# Side-chain changes in a minibinder against RuvA

The target is the Holliday junction branch migration complex subunit RuvA from Candidatus Wildermuthbacteria.

Target sequence: MISYIKGRVIAKGPDYIITEAGGIGYKVYVAENRLPSFPVGQEAELYCHLHVKREETLELYGMESPQALEVFETADNISGIGPKAALLIASLGSMEQLKAAIEKGDVAYFAKVHGVGQKKIQKIILELTGKLKSLGQRKAKSPEDKEAMDALLALGFSRSKAREALSHLPANLSSSEEKVRGALKAMRAA

Starting minibinder: DEFPGFAEASDEERNAAFRILTRMAFEALRRGRRIDSARAELYRRLIDEAARDDLSLSEFRRVFRRVAEENGGLSLADFLTDLRDFAIRDALD

In silico complex, binder last:
Amino acid sequence: MISYIKGRVIAKGPDYIITEAGGIGYKVYVAENRLPSFPVGQEAELYCHLHVKREETLELYGMESPQALEVFETADNISGIGPKAALLIASLGSMEQLKAAIEKGDVAYFAKVHGVGQKKIQKIILELTGKLKSLGQRKAKSPEDKEAMDALLALGFSRSKAREALSHLPANLSSSEEKVRGALKAMRAA
Amino acid sequence: DEFPGFAEASDEERNAAFRILTRMAFEALRRGRRIDSARAELYRRLIDEAARDDLSLSEFRRVFRRVAEENGGLSLADFLTDLRDFAIRDALD
């Protein structure tokens, strides 16, 4: 239905903005931690999910990228996850940080999602892992992770040793060379 | 330490190692790390060319032939070994 809006922010509430496009004001729910990124008077570009609640209530949820929208829709379809929780999950950090947290089973990453206990977070991670695993057999590892692994193998390290070294790296290492550098230091220290 | 396995690695693995080692070496040179070799300027040129264009090993072979033939006597194997050692020493320092 409505999947995209580009318009000027004319008002803000505690968990939504009103975006004017074509003379129409749209009430768009955004993650509370992202609300400061939408100052009144500036243009907003949002990727939207039109949520149908109780058949007759429509709520419009906005995300800052097509990738964040995909995460929202995946999370919202998980039993026990409502659209407000899905919005926070899709907006906690970068897509790389989210994927890494899911792959590692990092419950602490999701602790910021209000109203969701640790047991439910573990279920969310399991179900997201399963869904991302079926899609992620196409995208399971970042190109940088694959390149770093391939390089370590060519340098003569065993797959198990290289995987272990790479698994201990800080999540903020984004480039393949940073990952290889960190892995080499980790293997020397062992 | 010598890292055996490069010659026995797949083309994909060798290209990944080559790209990463050239980027690491390029960054080390930008930080002022010196190449300890009589061929230091030649190595700098080769590293700069590989990193600037993000060359695969296959693409680099053509660049290497052109540059090394002008200077004579350098084999690709020797260059790759020295590249690896330079980048690894920098990473571990």
């Amino acid at each position: 239905m409505i999947s995209y809006i580009k318009g000027r922010v004319i008002a803000k509430g505690p968990d939504y903005i009103i975006t004017e496009a074509g003379g129409i004001g749209y009430k768009v729910y955004v993650a509370e931690n992202r609300l400061p990124s939408f100052p009144v008077g500036q243009e907003a570009e949002l990727y939207c999910h039109l949520h149908v609640k109780r058949e007759e209530t429509l709520e419009l949820y906005g995300m800052e990228s097509p990738q964040a929208l995909e995460v929202f829709e995946t999370a919202d379809n998980i039993s026990g996850i409502g659209p407000k929780a899905a919005l926070l999950i899709a907006s906690l950090g970068s897509m790389e940080q989210l994927k890494a947290a899911i792959e590692k089973g990092d419950v602490a990453y999701f602790a910021k999602v209000h109203g969701v206990g640790q047991k439910k977070i573990q279920k969310i991670i399991l179900e997201l892992t399963g869904k991302l695993k079926s899609l992620g057999q196409r995208k399971a590892k970042s190109p940088e992770d694959k390149e770093a692994m391939d390089a370590l193998l060519a340098l003569g390290f065993s797959r198990s040793k290289a995987r272990e070294a790479l698994s201990h790296l800080p999540a903020n290492l984004s480039s393949s060379e940073e990952k290889v550098r960190g892995a080499l230091k980790a293997m020397r220290a062992a | 330490d010598e890292f055996p396995g490069f010659a026995e690695a797949s083309d994909e693995e060798r290209n990944a190692a080559f790209r990463i080692l050239t980027r690491m070496a390029f960054e080390a040179l930008r930080r002022g790390r010196r190449i300890d070799s009589a061929r230091a300027e030649l190595y700098r040129r080769l590293i700069d060319e590989a990193a600037r264009d993000d060359l695969s090993l296959s693409e680099f072979r053509r660049v290497f032939r052109r540059v090394a033939e002008e200077n004579g006597g350098l084999s690709l194997a020797d260059f790759l070994t020295d590249l690896r050692d330079f980048a690894i020493r920098d990473a571990l320092d």

All structures and all shifts in binding described here come from computation, and none has been checked by experiment.

1. What does F6->W do to the starting design? The change is predicted to be neutral. In the binder's first helix, both F6 and W6 form a backbone-to-backbone hydrogen bond with target A154, which probably depends little on ring size. The starting design remains the template, meaning the best design so far, on which each trial is built.

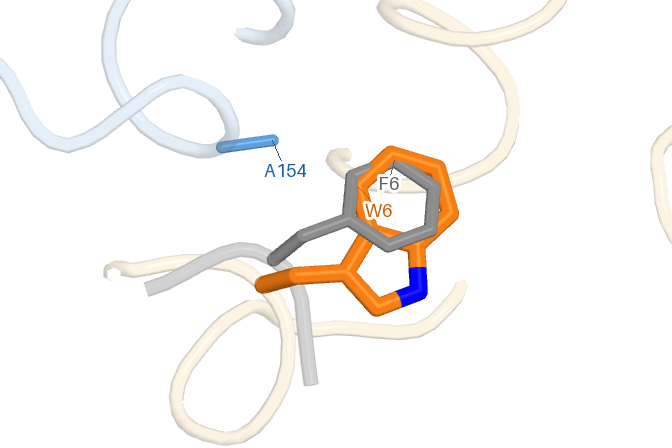
F6->W beside target A154, with the old side chain in gray, the new one in orange and the target in blue. Dashes in these pictures mark polar contacts in a single prediction; some don't hold up in repeat predictions, and the text doesn't count them.

2. How does the binder fare with E27->R + A91->K? It is predicted to bind far more weakly. In the template, binder E27 in helix 2 forms a salt bridge with target R181, and binder A91 in helix 5 rests against the same arginine. The variant cannot be placed reliably on the target, but repulsion between R181 and the new positive charges is a plausible cause.

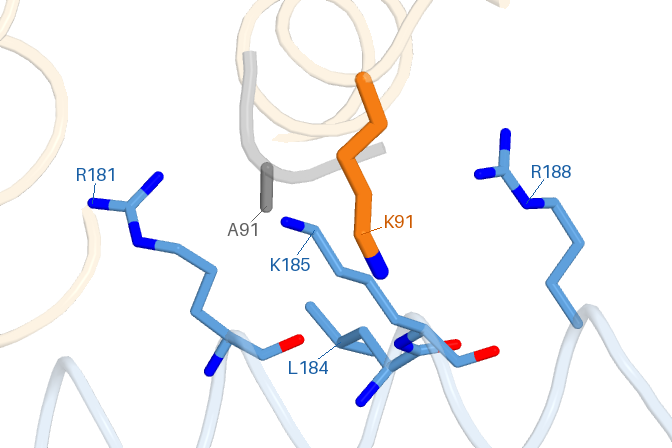
A91->K, overlaid on the template's pose, near target R181, L184, K185 and R188.

3. What happens when I20->V shortens a side chain in helix 2? This is predicted to strengthen binding, and V20 enters the template. The valine keeps the isoleucine's contacts with target E147, E177 and V180, while exchanging S176 for A151. Being one carbon smaller may let it sit more comfortably between these helical stretches of the target.

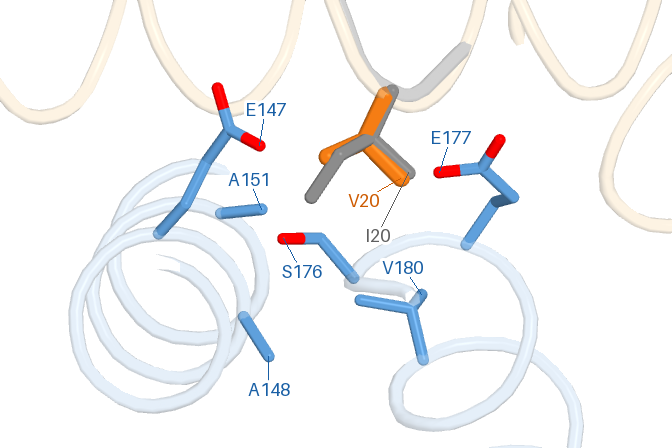
I20->V among target E147, A151, S176, E177 and V180.

4. What comes of M24->R + D90->F + L92->E? The variant is expected to be a much weaker binder. Beforehand, binder M24 lies against target E177, binder D90 grazes R181, and binder L92 nestles among target L184, K185 and R188. No dependable arrangement emerges afterward. Charging two hydrophobic positions may cost more in packing than nearby opposite charges repay, though the three effects cannot be separated.

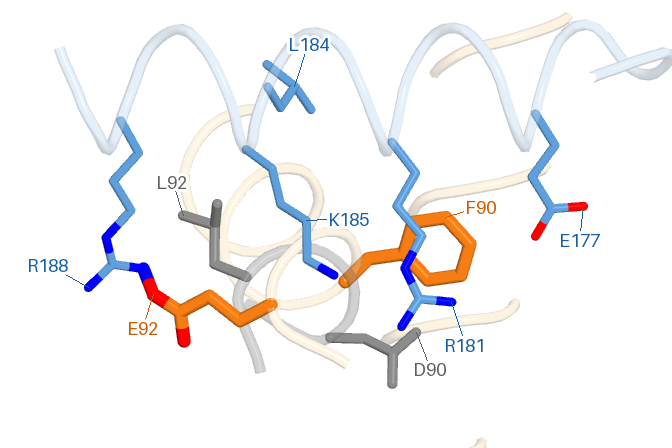
D90->F + L92->E with target E177, R181, L184, K185 and R188.

5. Does L21->E + A91->V alter the picture? The pair is predicted to be very harmful. Binder L21 originally brushes target L155, and binder A91 meets target R181. The variant's position is uncertain, so explanations are tentative: glutamate may be costly in a nonpolar spot, or the branched valine may crowd R181.

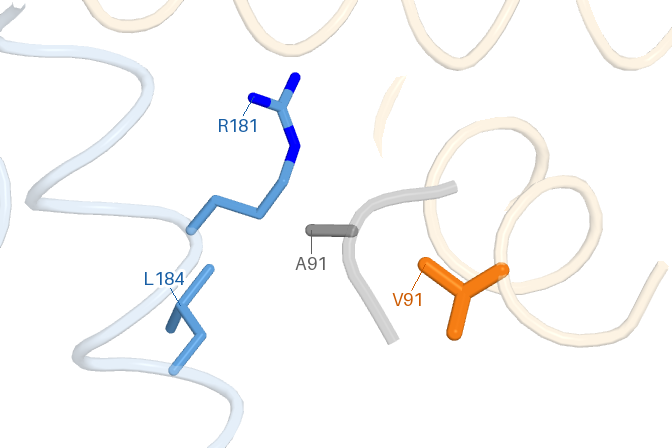
A91->V, overlaid on the template's pose, beside target R181 and L184.

6. What about G5->Y + M24->E? Together they are predicted to weaken binding sharply. Binder G5 only skims target A154 in the template, while binder M24 leans on target E177. The new contacts cannot be modelled with confidence, but a glutamate facing E177 could be repelled, and tyrosine needs much more room than glycine.

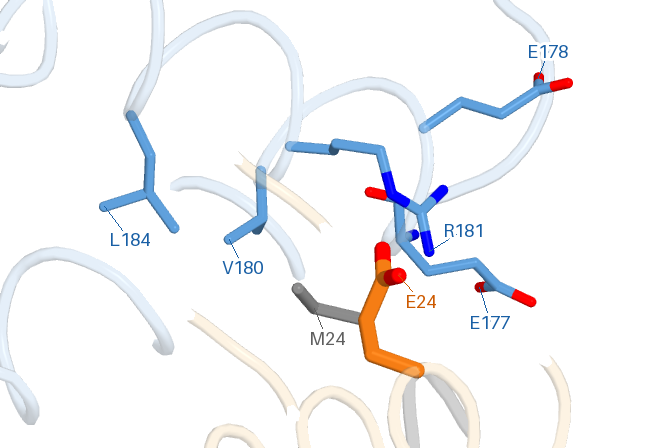
M24->E, overlaid on the template's pose, near target E177, E178, V180 and R181.

7. How does A16->K play out on its own? It is predicted to be strongly deleterious. Binder A16, in helix 2, fits against target E147, D150 and A151. Lysine might seem a natural partner for those acids, yet the variant has no well-defined placement. The likely reason is too little space for a long side chain.

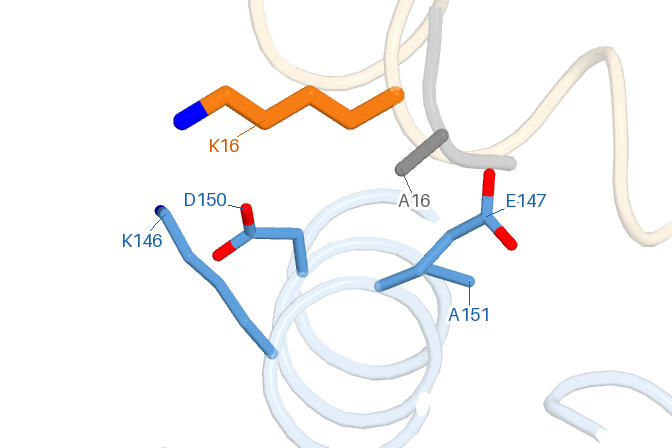
A16->K, overlaid on the template's pose, with target K146, E147, D150 and A151.

8. What is the effect of A17->R + L92->P? Much weaker binding is predicted. Binder A17 had touched target A151, and binder L92 had covered target L184, K185 and R188. Where the variant sits is unclear. Arginine may bury a charge against a nonpolar surface, while proline may distort the end of helix 5 and forfeit leucine's packing.

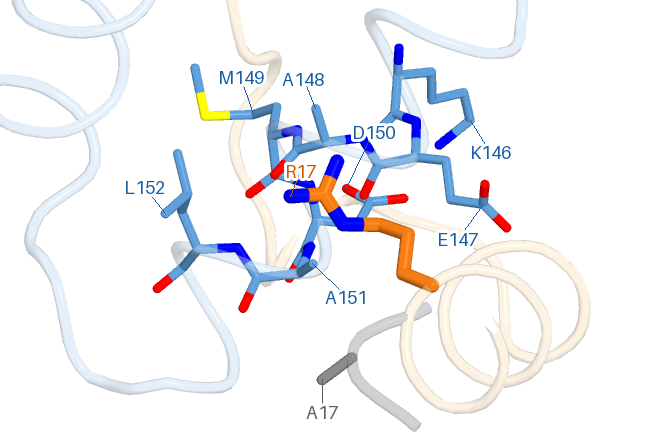
A17->R, overlaid on the template's pose, along target K146 to L152.

9. And the pair A16->S + L21->I? This design is predicted to bind far more weakly. Binder S16 hydrogen-bonds to target D150 but gives up alanine's contacts with E147 and A151, while binder I21 presses more fully on target L155. Elsewhere, contacts come and go: binder I88 reaches target L155, for example, and binder A9 leaves target A154. These shifts do not clearly explain so large a loss, though both new residues favor helices less than those they replace.

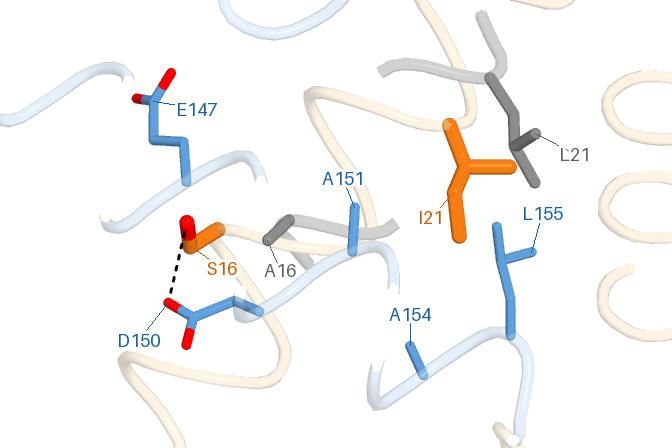
A16->S + L21->I with target E147, D150, A151, A154 and L155.

10. Does the hydroxyl added by F6->Y matter? The change is predicted to be harmless but brings no gain, so the template keeps F6. A glancing contact with target A154 gives way to tyrosine resting on target L155. Taken with the tryptophan trial, this suggests that the aromatic residues are roughly interchangeable here.

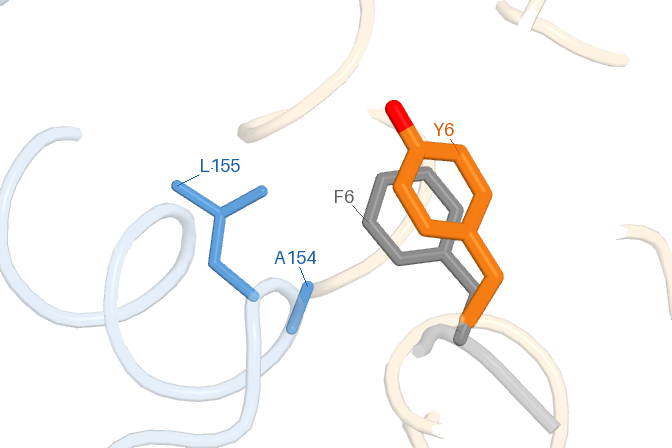
F6->Y beside target A154 and L155.

11. What does M24->Q do alone? It is predicted to weaken binding greatly. Both side chains lie against target E177, so the contacts offer no explanation. Arginine and glutamate at this binder position also appeared in variants that fared badly, which suggests that methionine's nonpolar character matters even beside a charged target residue.

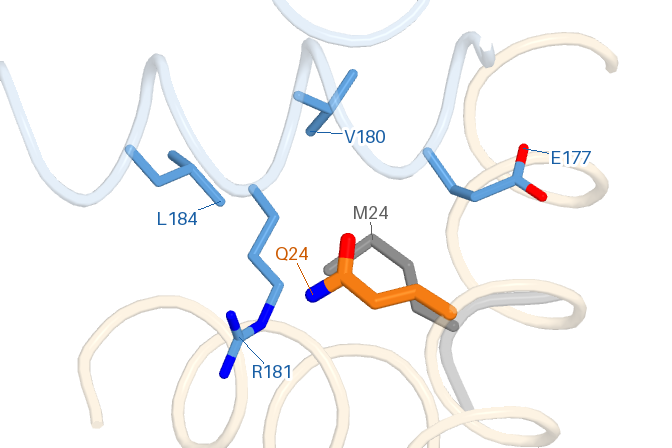
M24->Q near target E177, V180, R181 and L184.

12. How does helix 2 respond to E12->R + A17->L? The variant is predicted to bind more tightly and becomes the template. Binder E12 paired with target K146 but sat close to the like-charged D150, whereas R12 forms a salt bridge with D150. Binder L17 extends alanine's contact with target A151 to A154 and L155, although binder A16 loses touch with A151. Better charge matching and fuller hydrophobic packing may both contribute.

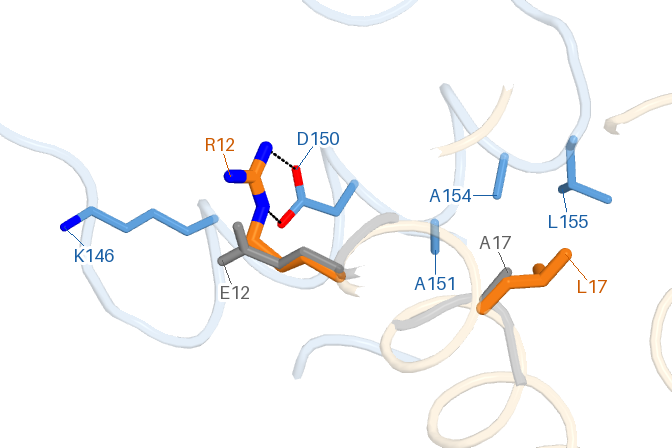
E12->R + A17->L with target K146, D150, A151, A154 and L155.

13. What follows from G5->A + A7->R in helix 1? The pair is predicted to be beneficial, and both changes are carried forward. Unlike the glycine, binder A5 lightly touches target A154, L155 and G156. Binder position 7 has no lasting target contact either way, and binder F6 slips off target A154. Alanine may stabilize the helix, but this trial does not isolate that effect.

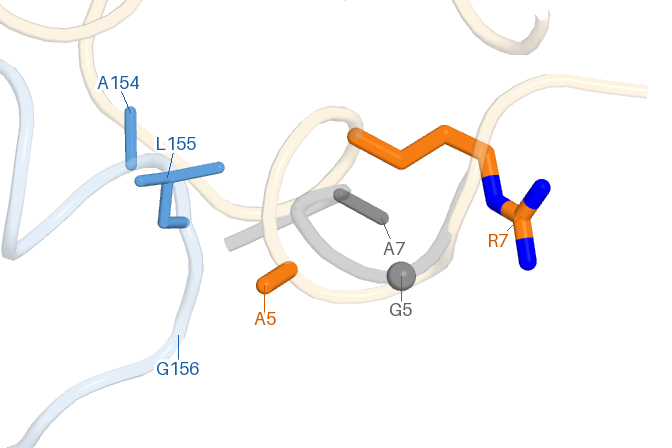
G5->A + A7->R with target A154, L155 and G156.

14. Where does L17->I + L92->Y lead? It gives what is expected to be a far weaker binder. Binder I17 still meets target A151, A154 and L155. Binder Y92 retains target L184 and R188, including the backbone hydrogen bond to R188, but loses K185. Meanwhile, binder M24 gains target R181 and binder E13 loses target L153. Such modest differences hint that side-chain shape matters at one or both positions.

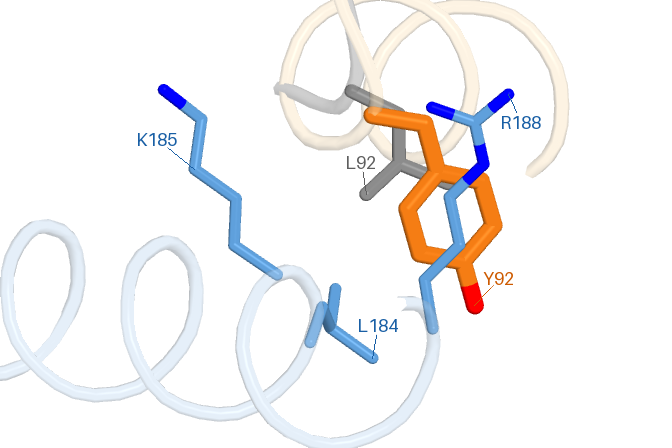
L92->Y against target L184, K185 and R188.

15. How does I88->H + D90->S in helix 5 turn out? The combination is predicted to be highly deleterious. In the template, binder I88 contacts target L155, and binder D90 forms a salt bridge with target R181. The variant has no trustworthy modelled position. Histidine may suit the leucine poorly, and serine cannot supply the charge for that bridge.

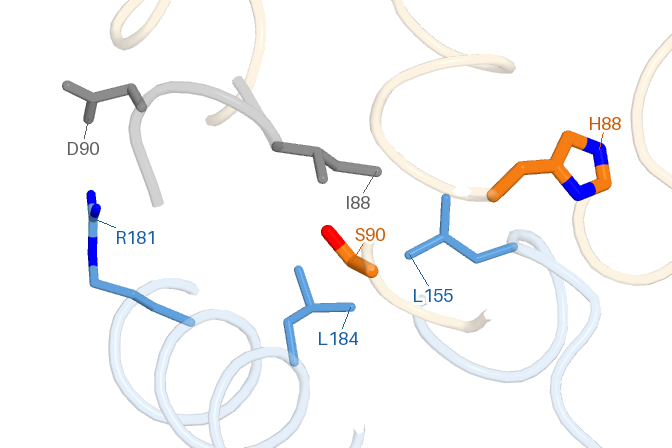
I88->H + D90->S, overlaid on the template's pose, with target L155, R181 and L184.

16. What does D1->S + E8->R + L76->F bring? The trio is predicted to be helpful and joins the template. These binder positions lie in the opening loop, helix 1 and helix 5, and none holds a stable target contact before or after. Elsewhere, binder R19 gains a salt bridge with target E147, while binder D90 loses its bridge to target R181. The benefit is presumably indirect, perhaps through the binder's overall charge or internal packing.

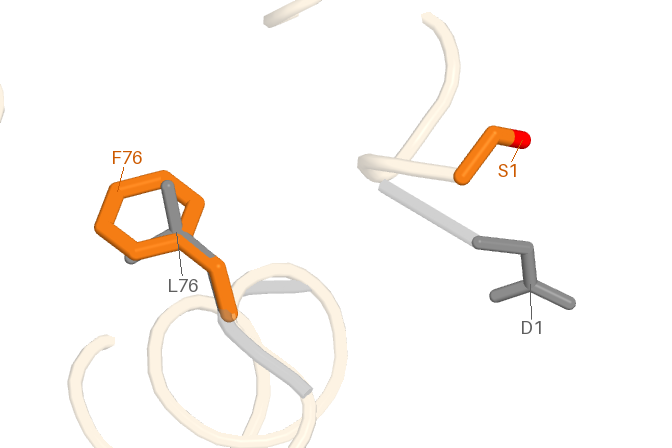
D1->S + L76->F, with no target residue near enough to be drawn.

17. Does E13->Q + R39->Y make a difference? It is predicted to be neutral, and the template stands. Binder Q13 keeps the contacts with target D150 and L153 while removing a negative charge near D150. Binder position 39, in a loop, has no persistent target contact in either form. The apparent repulsion at E13 may therefore cost little.

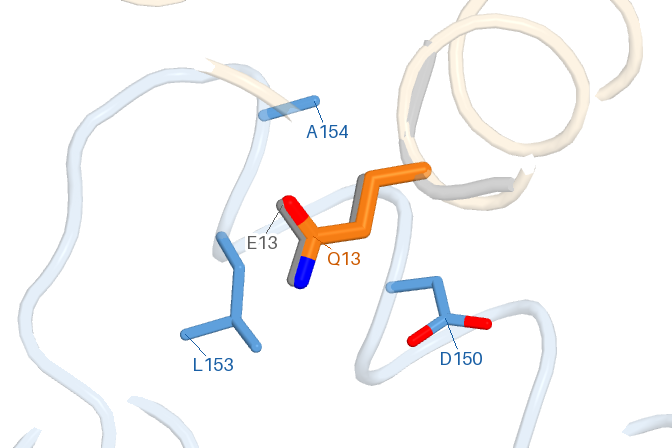
E13->Q beside target D150, L153 and A154.

The best design is the one from trial 16, which is predicted to bind far more tightly than the start. It carries D1->S + G5->A + A7->R + E8->R + E12->R + A17->L + I20->V + L76->F.

Final sequence: SEFPAFRRASDRERNALFRVLTRMAFEALRRGRRIDSARAELYRRLIDEAARDDLSLSEFRRVFRRVAEENGGLSFADFLTDLRDFAIRDALD

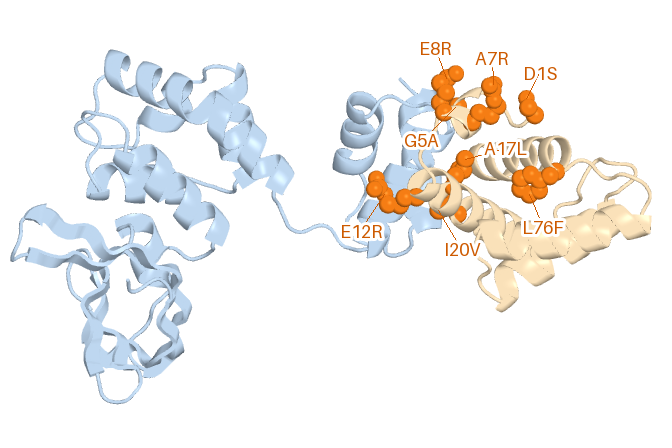
The final complex, with the target in pale blue, the binder in pale orange and side chains that differ from the start as orange spheres.

For this target, the predictions favor a closely fitting nonpolar face on binder helix 2: a small alanine at 16, leucine at 17, a compact valine at 20 and methionine at 24. Alongside it, binder arginines at 12, 19 and 23 pair with the target's acidic D150, E147 and E177. Helix 5 completes the interface, with binder R84 and I88 on target L155, binder A91 on target R181, and binder L92 among target L184, K185 and R188.

The clearest things to avoid, each predicted from a single change, are a long, charged lysine at binder position 16 and a polar glutamine at 24. Combined changes also argue, less directly, against adding positive charge near target R181, putting polar residues on the hydrophobic contacts, or replacing the binder's leucines at 17, 21 and 92. Overall, the predictions favor complementary charges around the edge of the interface and snug nonpolar side chains at its center.